# A nanobody against a biotin carboxylase N-terminal domain

The surface this nanobody covers combines a helix, neighbouring strands and their connecting loops, mixing hydrophobic side chains with exposed polar groups. It belongs to a biotin carboxylase N-terminal domain-containing protein from Enterobacteriaceae. Every structure and outcome here, including any conclusion about binding, is computed rather than measured.

Target sequence: MKFSKILVANRGEIAVRVMQTAKAMGYQTVAVYSDADRNARHVQEADEAVYIGASKVSESYLSIAKIIEACKKTGADAVHPGYGFLSENTVFAQACIANQITFI

Starting nanobody: QVQLQESGGGLVQAGGSLRLSCAASGSINSDYGVGWYRQAPGKEREQVAGILGDSFTKYADSVKGRFTISRDNDTVYLQMNSLKPEDTAVYYCAAMSFYASPGTENEIYWGQGTQVTVSS

Modelled complex:
Amino acid sequence: MKFSKILVANRGEIAVRVMQTAKAMGYQTVAVYSDADRNARHVQEADEAVYIGASKVSESYLSIAKIIEACKKTGADAVHPGYGFLSENTVFAQACIANQITFI
Amino acid sequence: QVQLQESGGGLVQAGGSLRLSCAASGSINSDYGVGWYRQAPGKEREQVAGILGDSFTKYADSVKGRFTISRDNDTVYLQMNSLKPEDTAVYYCAAMSFYASPGTENEIYWGQGTQVTVSS
Repeated sequence: MKFSKILVANRGEIAVRVMQTAKAMGYQTVAVYSDADRNARHVQEADEAVYIGASKVSESYLSIAKIIEACKKTGADAVHPGYGFLSENTVFAQACIANQITFI
Repeated sequence: QVQLQESGGGLVQAGGSLRLSCAASGSINSDYGVGWYRQAPGKEREQVAGILGDSFTKYADSVKGRFTISRDNDTVYLQMNSLKPEDTAVYYCAAMSFYASPGTENEIYWGQGTQVTVSS
């Protein structure tokens, strides 16, 4: 049985909590991480993890291009942005739609 | 606290259709994932369908193409077409928050269940 895959475009406690619910609903999870958080809990708890860039958030967690690329690389069907970062960014939401990635 | 109530179950002949509803007493917005589950006698509870946000759906292989989950704000539906005797079970909806209070586990709310019986 194949499960749908969700990339969580966040880190730390926010990402862990999103992943807990996603896993409880039977989804596979993808974490992303920067140089600052390679060994973070959310990375260790995900089914897959993808490096997205430097410690500066503008070069990692706030980079629409890097998040979309991570989705394509892992085959993620959807992105959950958590809170903050790109969660209220309409350009990011449109980029997801344009790439056939569901923005949750 | 969220309370969920299923409705729409009943007795139906094989090949028939039923539409289950899951109504919430509190707000369940896009911050909740919602799933339909079923449990037949002597079997474990299994996920039948799930929906995240407004449209990210998944289905068990056994119901794909026959069942459709959908959401209208605080009400979640399961349209069941081409029903088979094997679909006979108690059906439950569950809502799962993506955002729990700091220091607590994410909360899962279950309905009481509605019986679906498919006769041959």

Numbering is sequential along each chain, not by an antibody scheme. Initially, the binder's CDR3 lies along the target helix containing R17 and T21 and reaches target H80 and Y83, while CDR2 sits around target Y27. Each trial makes replacements in the binder and is compared with the baseline, the best design so far.

## Trial 1: V34G, F56L

Where V34G and F56L are made, predicted affinity slips. In CDR1, V34 only grazes target M25, but CDR2's F56 rests against target S4, I6, Y27, D77, A78 and T102. Leucine may cover that patch less well, or glycine may loosen the fold; the variant cannot be placed reliably enough to tell.

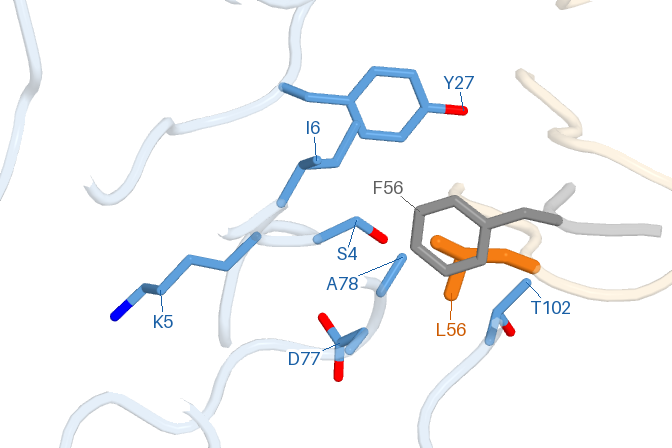
F56L near target I6, Y27 and T102, with the old side chain gray, the new one orange and target residues blue. Throughout, dashed lines are the polar contacts of just the one model drawn; only those that persist from model to model count as bonds in the text.

## Trial 2: F56S, F98D, Y99A

Swapping in F56S, F98D and Y99A is predicted to leave a much weaker binder. CDR3's F98 normally lies against target V18, T21 and H80, and Y99 against target H80 and Y83. No dependable pose emerges, plausibly because these small or charged replacements strip away so much aromatic surface.

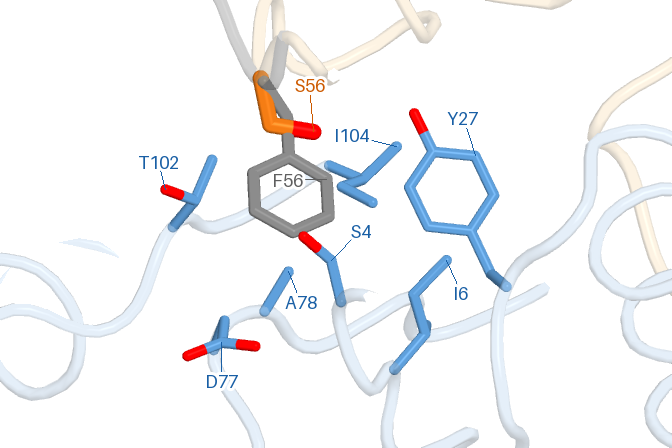
F56S, laid onto the earlier pose, near target I6, Y27 and T102.

## Trial 3: Y99L, T104R

Together, Y99L and T104R stabilize the modelled complex. Leucine gives up tyrosine's contact with target H80, keeps Y83 and adds I14, V18 and G82, while its backbone hydrogen-bonds to target Y83. A branched aliphatic side chain seems to suit this hydrophobic spot. Binder R104 retains threonine's backbone bond to target R17. Both replacements enter the baseline.

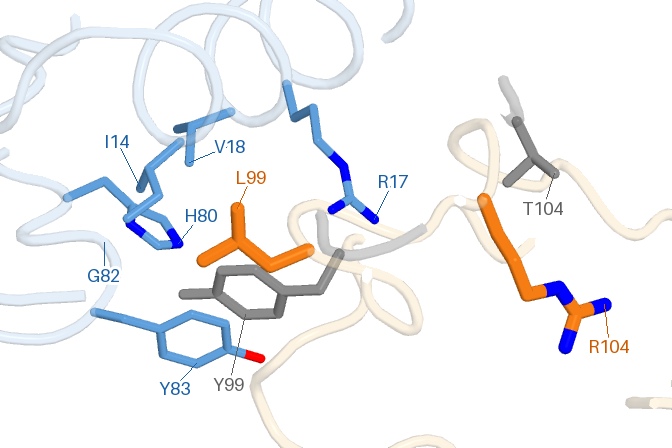
Y99L and T104R among target I14, R17, V18 and Y83.

## Trial 4: F98W, N106S

For F98W with N106S, the prediction is much worse. In the baseline, F98 sits against target V18, T21, A22 and H80, and N106 hydrogen-bonds to target T21 and the R17 backbone. Serine may be too short to bridge these, but the variant's placement is too uncertain to assign blame.

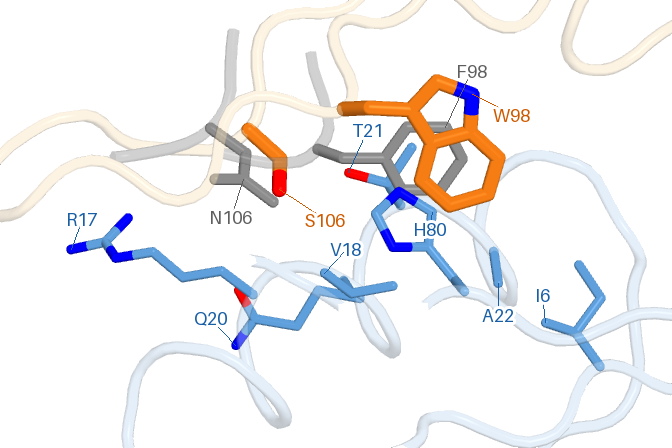
F98W and N106S near target R17, V18, T21 and H80.

## Trial 5: F56N, E105R

With F56N and E105R, computed affinity falls. Asparagine trades the ring's broad packing for hydrogen bonds to target S4, T102 and the D77 backbone, and CDR3's R105 merely brushes target R17. The binder shifts, gaining contact with target F3 but pulling its L52 off target M25 and I104. The new bonds apparently fail to compensate.

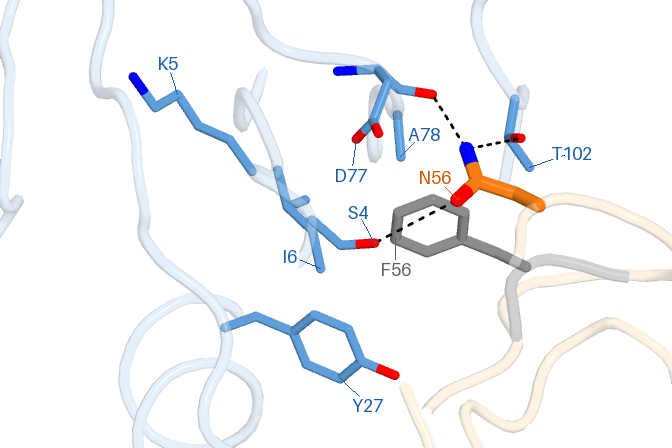
F56N beside target S4, D77 and T102.

## Trial 6: F56N, F98W

Introducing F56N and F98W should greatly weaken binding, by prediction. Tryptophan reaches target I6 and I104, but the pose moves. N56 now bonds to target Y27 and the F3 backbone, and binder L99 leaves target V18 and G82. That displacement may outweigh what the larger ring gains.

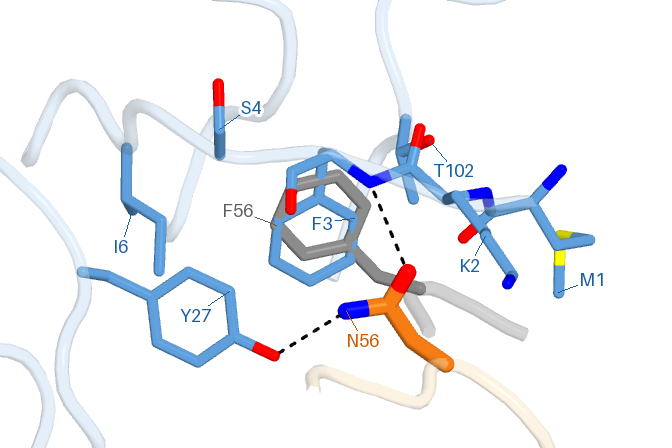
F56N near target K2, F3 and Y27.

## Trial 7: F56N, F98W, G103L

Combining F56N, F98W and G103L destabilizes the predicted complex. W98 lies among target I6, V18, A22, H80 and I104, and N56 bonds to target T102 and the D77 backbone. The binder again shifts, with its L52 losing target M25 and I104. CDR3's L103 has no lasting contact, so why the loss is milder than in trial 6 is unclear.

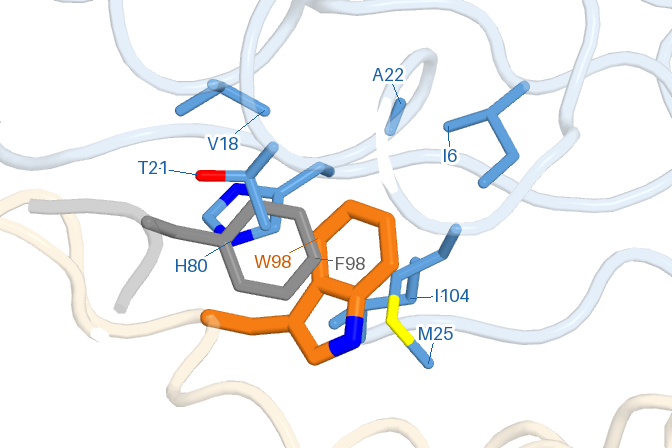
F98W among target I6, V18, A22, H80 and I104.

## Trial 8: F56N, E105R, N106S

The computed verdict on F56N, E105R and N106S is worse. N56 hydrogen-bonds to target D77 and T102, R105 finds no steady partner, and S106 only skims target T21, losing asparagine's bonds to the helix. The pose shifts too. Trial 5 falls behind without N106S, so serine need not be the cause.

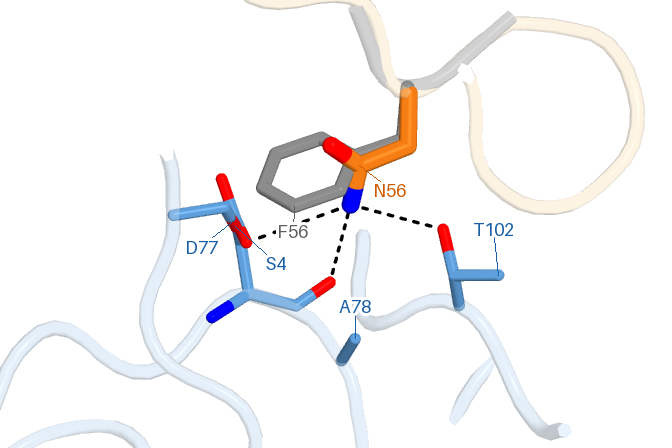
F56N, with the old binder laid onto the new pose, near target S4, D77 and T102.

## Trial 9: F98W, G103L

Where F98W and G103L are made, predicted affinity drops sharply. G103 has only a glancing contact with target R17 to lose, and the variant finds no trustworthy pose. Extra bulk and reduced flexibility might disturb CDR3, but the contacts cannot settle this.

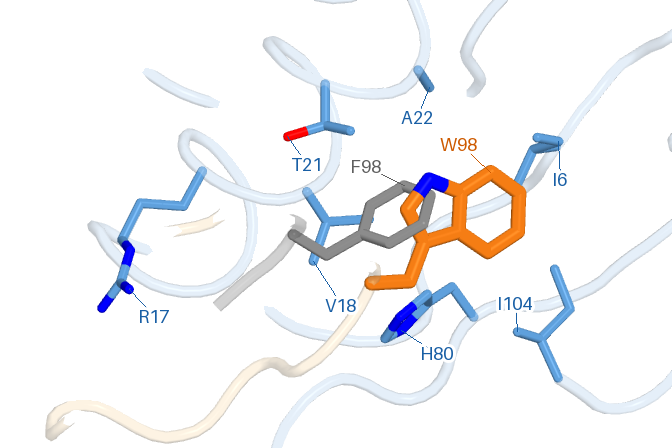
F98W near target V18, T21, A22 and H80.

## Trial 10: G33A, S97E, F98W

Swapping in G33A, S97E and F98W yields a far stronger predicted binder. W98 keeps phenylalanine's partners and adds target I104. In CDR1, alanine's methyl settles against target M25, which glycine hardly reaches. E97 preserves serine's backbone bond to target T21. Since every earlier design with W98 falls behind, the ring's value probably depends on its neighbours. All three replacements join the baseline.

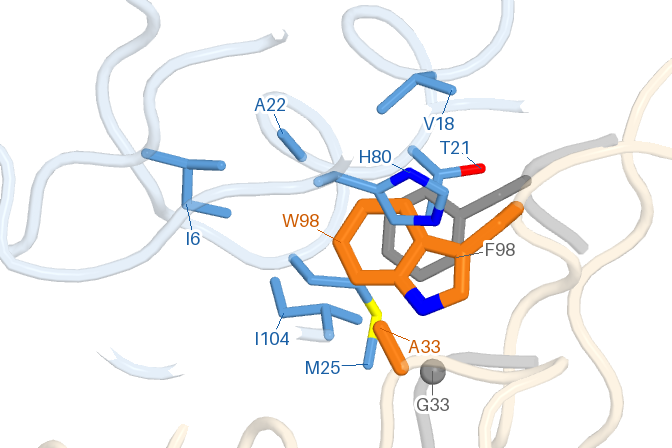
F98W and G33A near target V18, M25, H80 and I104.

## Trial 11: A33L, N106V

A33L with N106V strongly destabilizes the modelled complex. Leucine may overfill the space where alanine meets target M25, and valine's side chain cannot make asparagine's hydrogen bonds to target R17 and T21. Either could matter, but no credible pose is available to check.

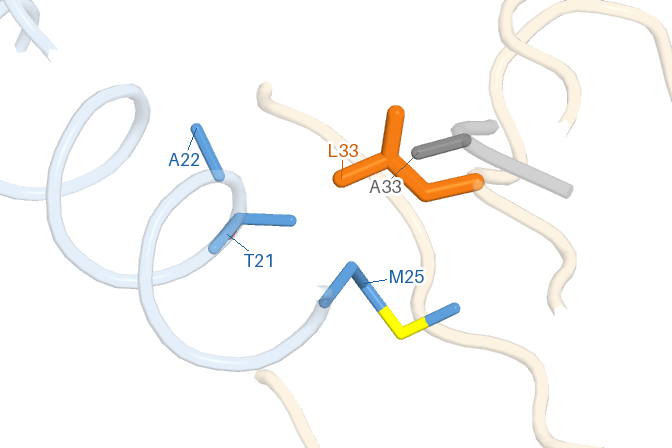
A33L near target T21, A22 and M25.

## Trial 12: Y32W, G103L, N106S

For Y32W, G103L and N106S, the prediction is worse. Binder positions 32 and 103 have no persistent target contact before or after. S106 loses asparagine's hydrogen bonds, and the backbones of binder A100 and S101 release target R17. A looser hold on the helix is the likeliest explanation.

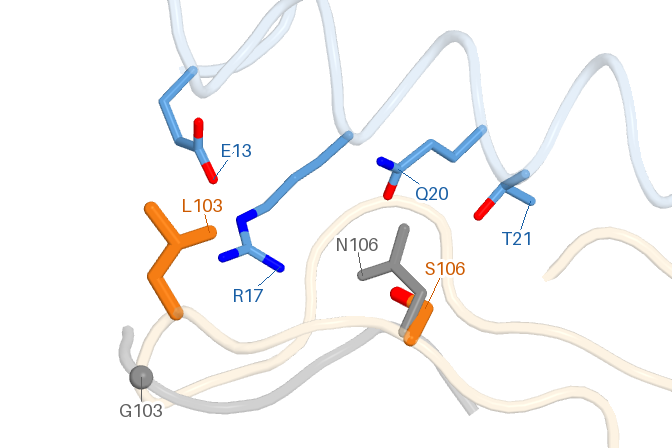
N106S and G103L near target R17, Q20 and T21.

## Trial 13: E97L, W98I

With E97L and W98I, computed affinity falls steeply. L97 keeps the backbone bond to target T21 and I98 adds its own, but isoleucine misses target A22 and I104. Binder R104 and N106 also lose their bonds to target R17. The smaller side chain may seat CDR3 poorly, despite new CDR2 backbone bonds to target Y27.

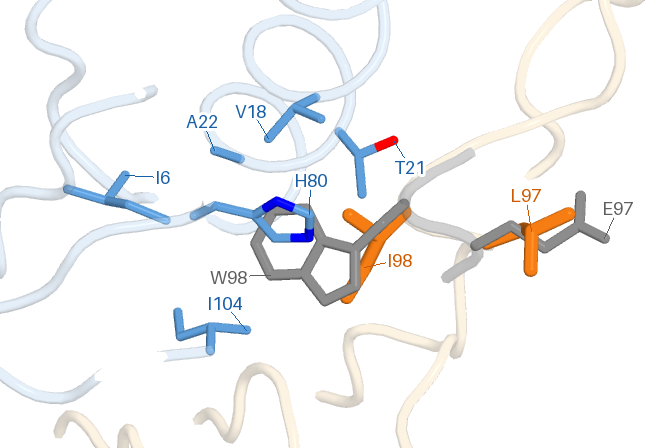
W98I and E97L near target T21, A22, H80 and I104.

## Trial 14: G50S, L52I, I108R

Introducing G50S, L52I and I108R is predicted to weaken binding greatly. In CDR2, serine gains a hydrogen bond to target Y27, while I52 keeps target Y27 and I104 but loses I6. Position 108, formerly grazing target M25, now brings a charge near target A24. These modest contact changes do not fully explain so large a loss.

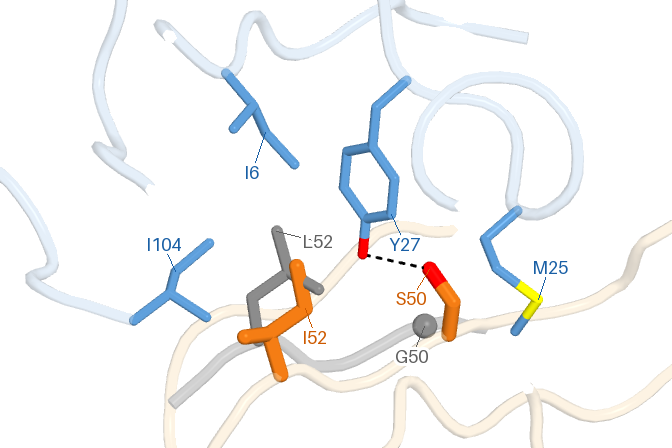
L52I and G50S near target I6, Y27 and I104.

## Trial 15: N29S, F56N, E105R

Together, N29S, F56N and E105R stabilize the predicted complex. N56 exchanges aromatic packing for hydrogen bonds to target S4, D77 and T102, a good match for this polar edge. Binder W98 gains target I6, although binder R104 releases target R17. Positions 29 and 105 make no steady contact.

Trial 5 includes two of these replacements and loses ground. Perhaps the trial 10 changes now hold the binder in place, though N29S could also contribute. All three are carried forward.

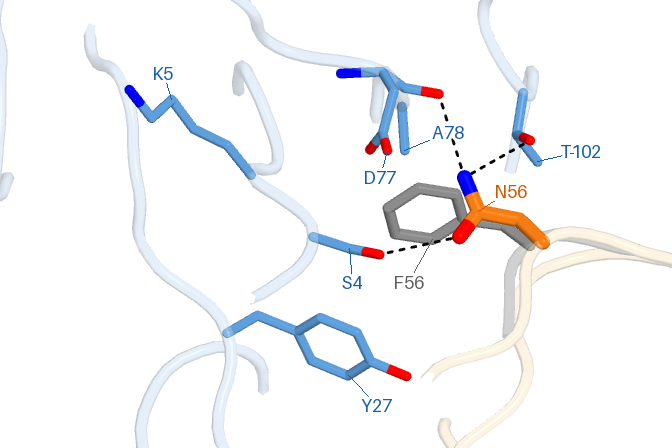
F56N among target S4, D77 and T102.

## Trial 16: G50P, I51L, S101T

The computed verdict on G50P, I51L and S101T is worse. Proline meets target F3 and Y27, L51's backbone bonds to target Y27, and T101, like serine, only brushes target R17. However, binder L52 leaves target I6 and I104, and N56 loses its bond to the target D77 backbone. CDR2 appears to swap useful contacts for poorer ones.

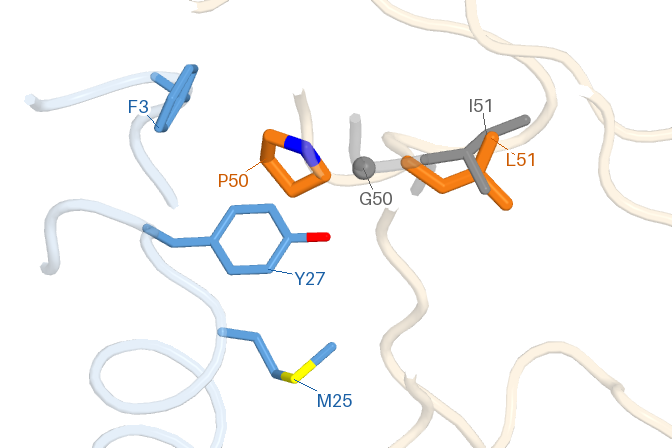
G50P and I51L near target F3, M25 and Y27.

## Trial 17: T57S, S101K, I108N

Where T57S, S101K and I108N are made, predicted affinity plunges. K101 gains a backbone bond to target Y83, while positions 57 and 108 lose faint contacts with target S4 and M25, respectively. Binder M96 also leaves target T21, and N106 releases the target R17 backbone, again suggesting a weakened grip on the helix.

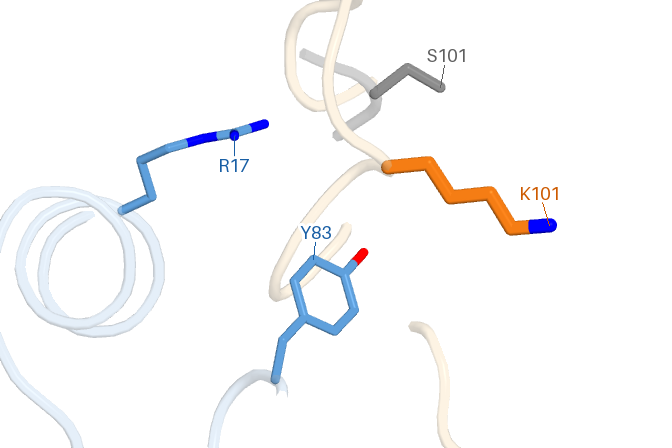
S101K near target R17 and Y83.

## The final design

The best design comes from trial 15 and carries N29S, G33A, F56N, S97E, F98W, Y99L, T104R and E105R. It has a confidently modelled interface and is predicted to bind far better than the start.

Final sequence: QVQLQESGGGLVQAGGSLRLSCAASGSISSDYAVGWYRQAPGKEREQVAGILGDSNTKYADSVKGRFTISRDNDTVYLQMNSLKPEDTAVYYCAAMEWLASPGRRNEIYWGQGTQVTVSS

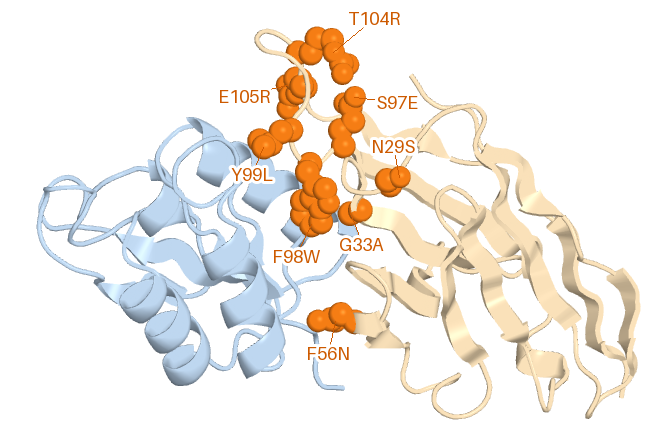
The final complex, with the target pale blue, the binder pale orange and side chains that differ from the start as orange spheres.

## What this target wants

The predictions favor a hydrophobic core supplied by CDR3: a large aromatic at binder position 98, between the target helix and target I6, H80 and I104, and leucine at 99, against target I14, V18 and Y83. Small alanine at binder 33 suits target M25, and leucine at binder 52 covers target I6, Y27 and I104.

Around that core, they favor hydrogen bonds. Binder N106 holds target R17 and T21, binder Q47 and K58 engage the backbone around target M25, and binder N56 meets target S4, D77 and T102. Both N56 and W98 help to make a better design only in certain company, and because replacements always come in groups, individual credit remains an inference.

The predictions argue against shrinking binder position 98, replacing N106, or putting bulk at 33 or 103. Above all, they discourage gaining a contact at the price of moving CDR3 off the target helix or binder L52 off target I104.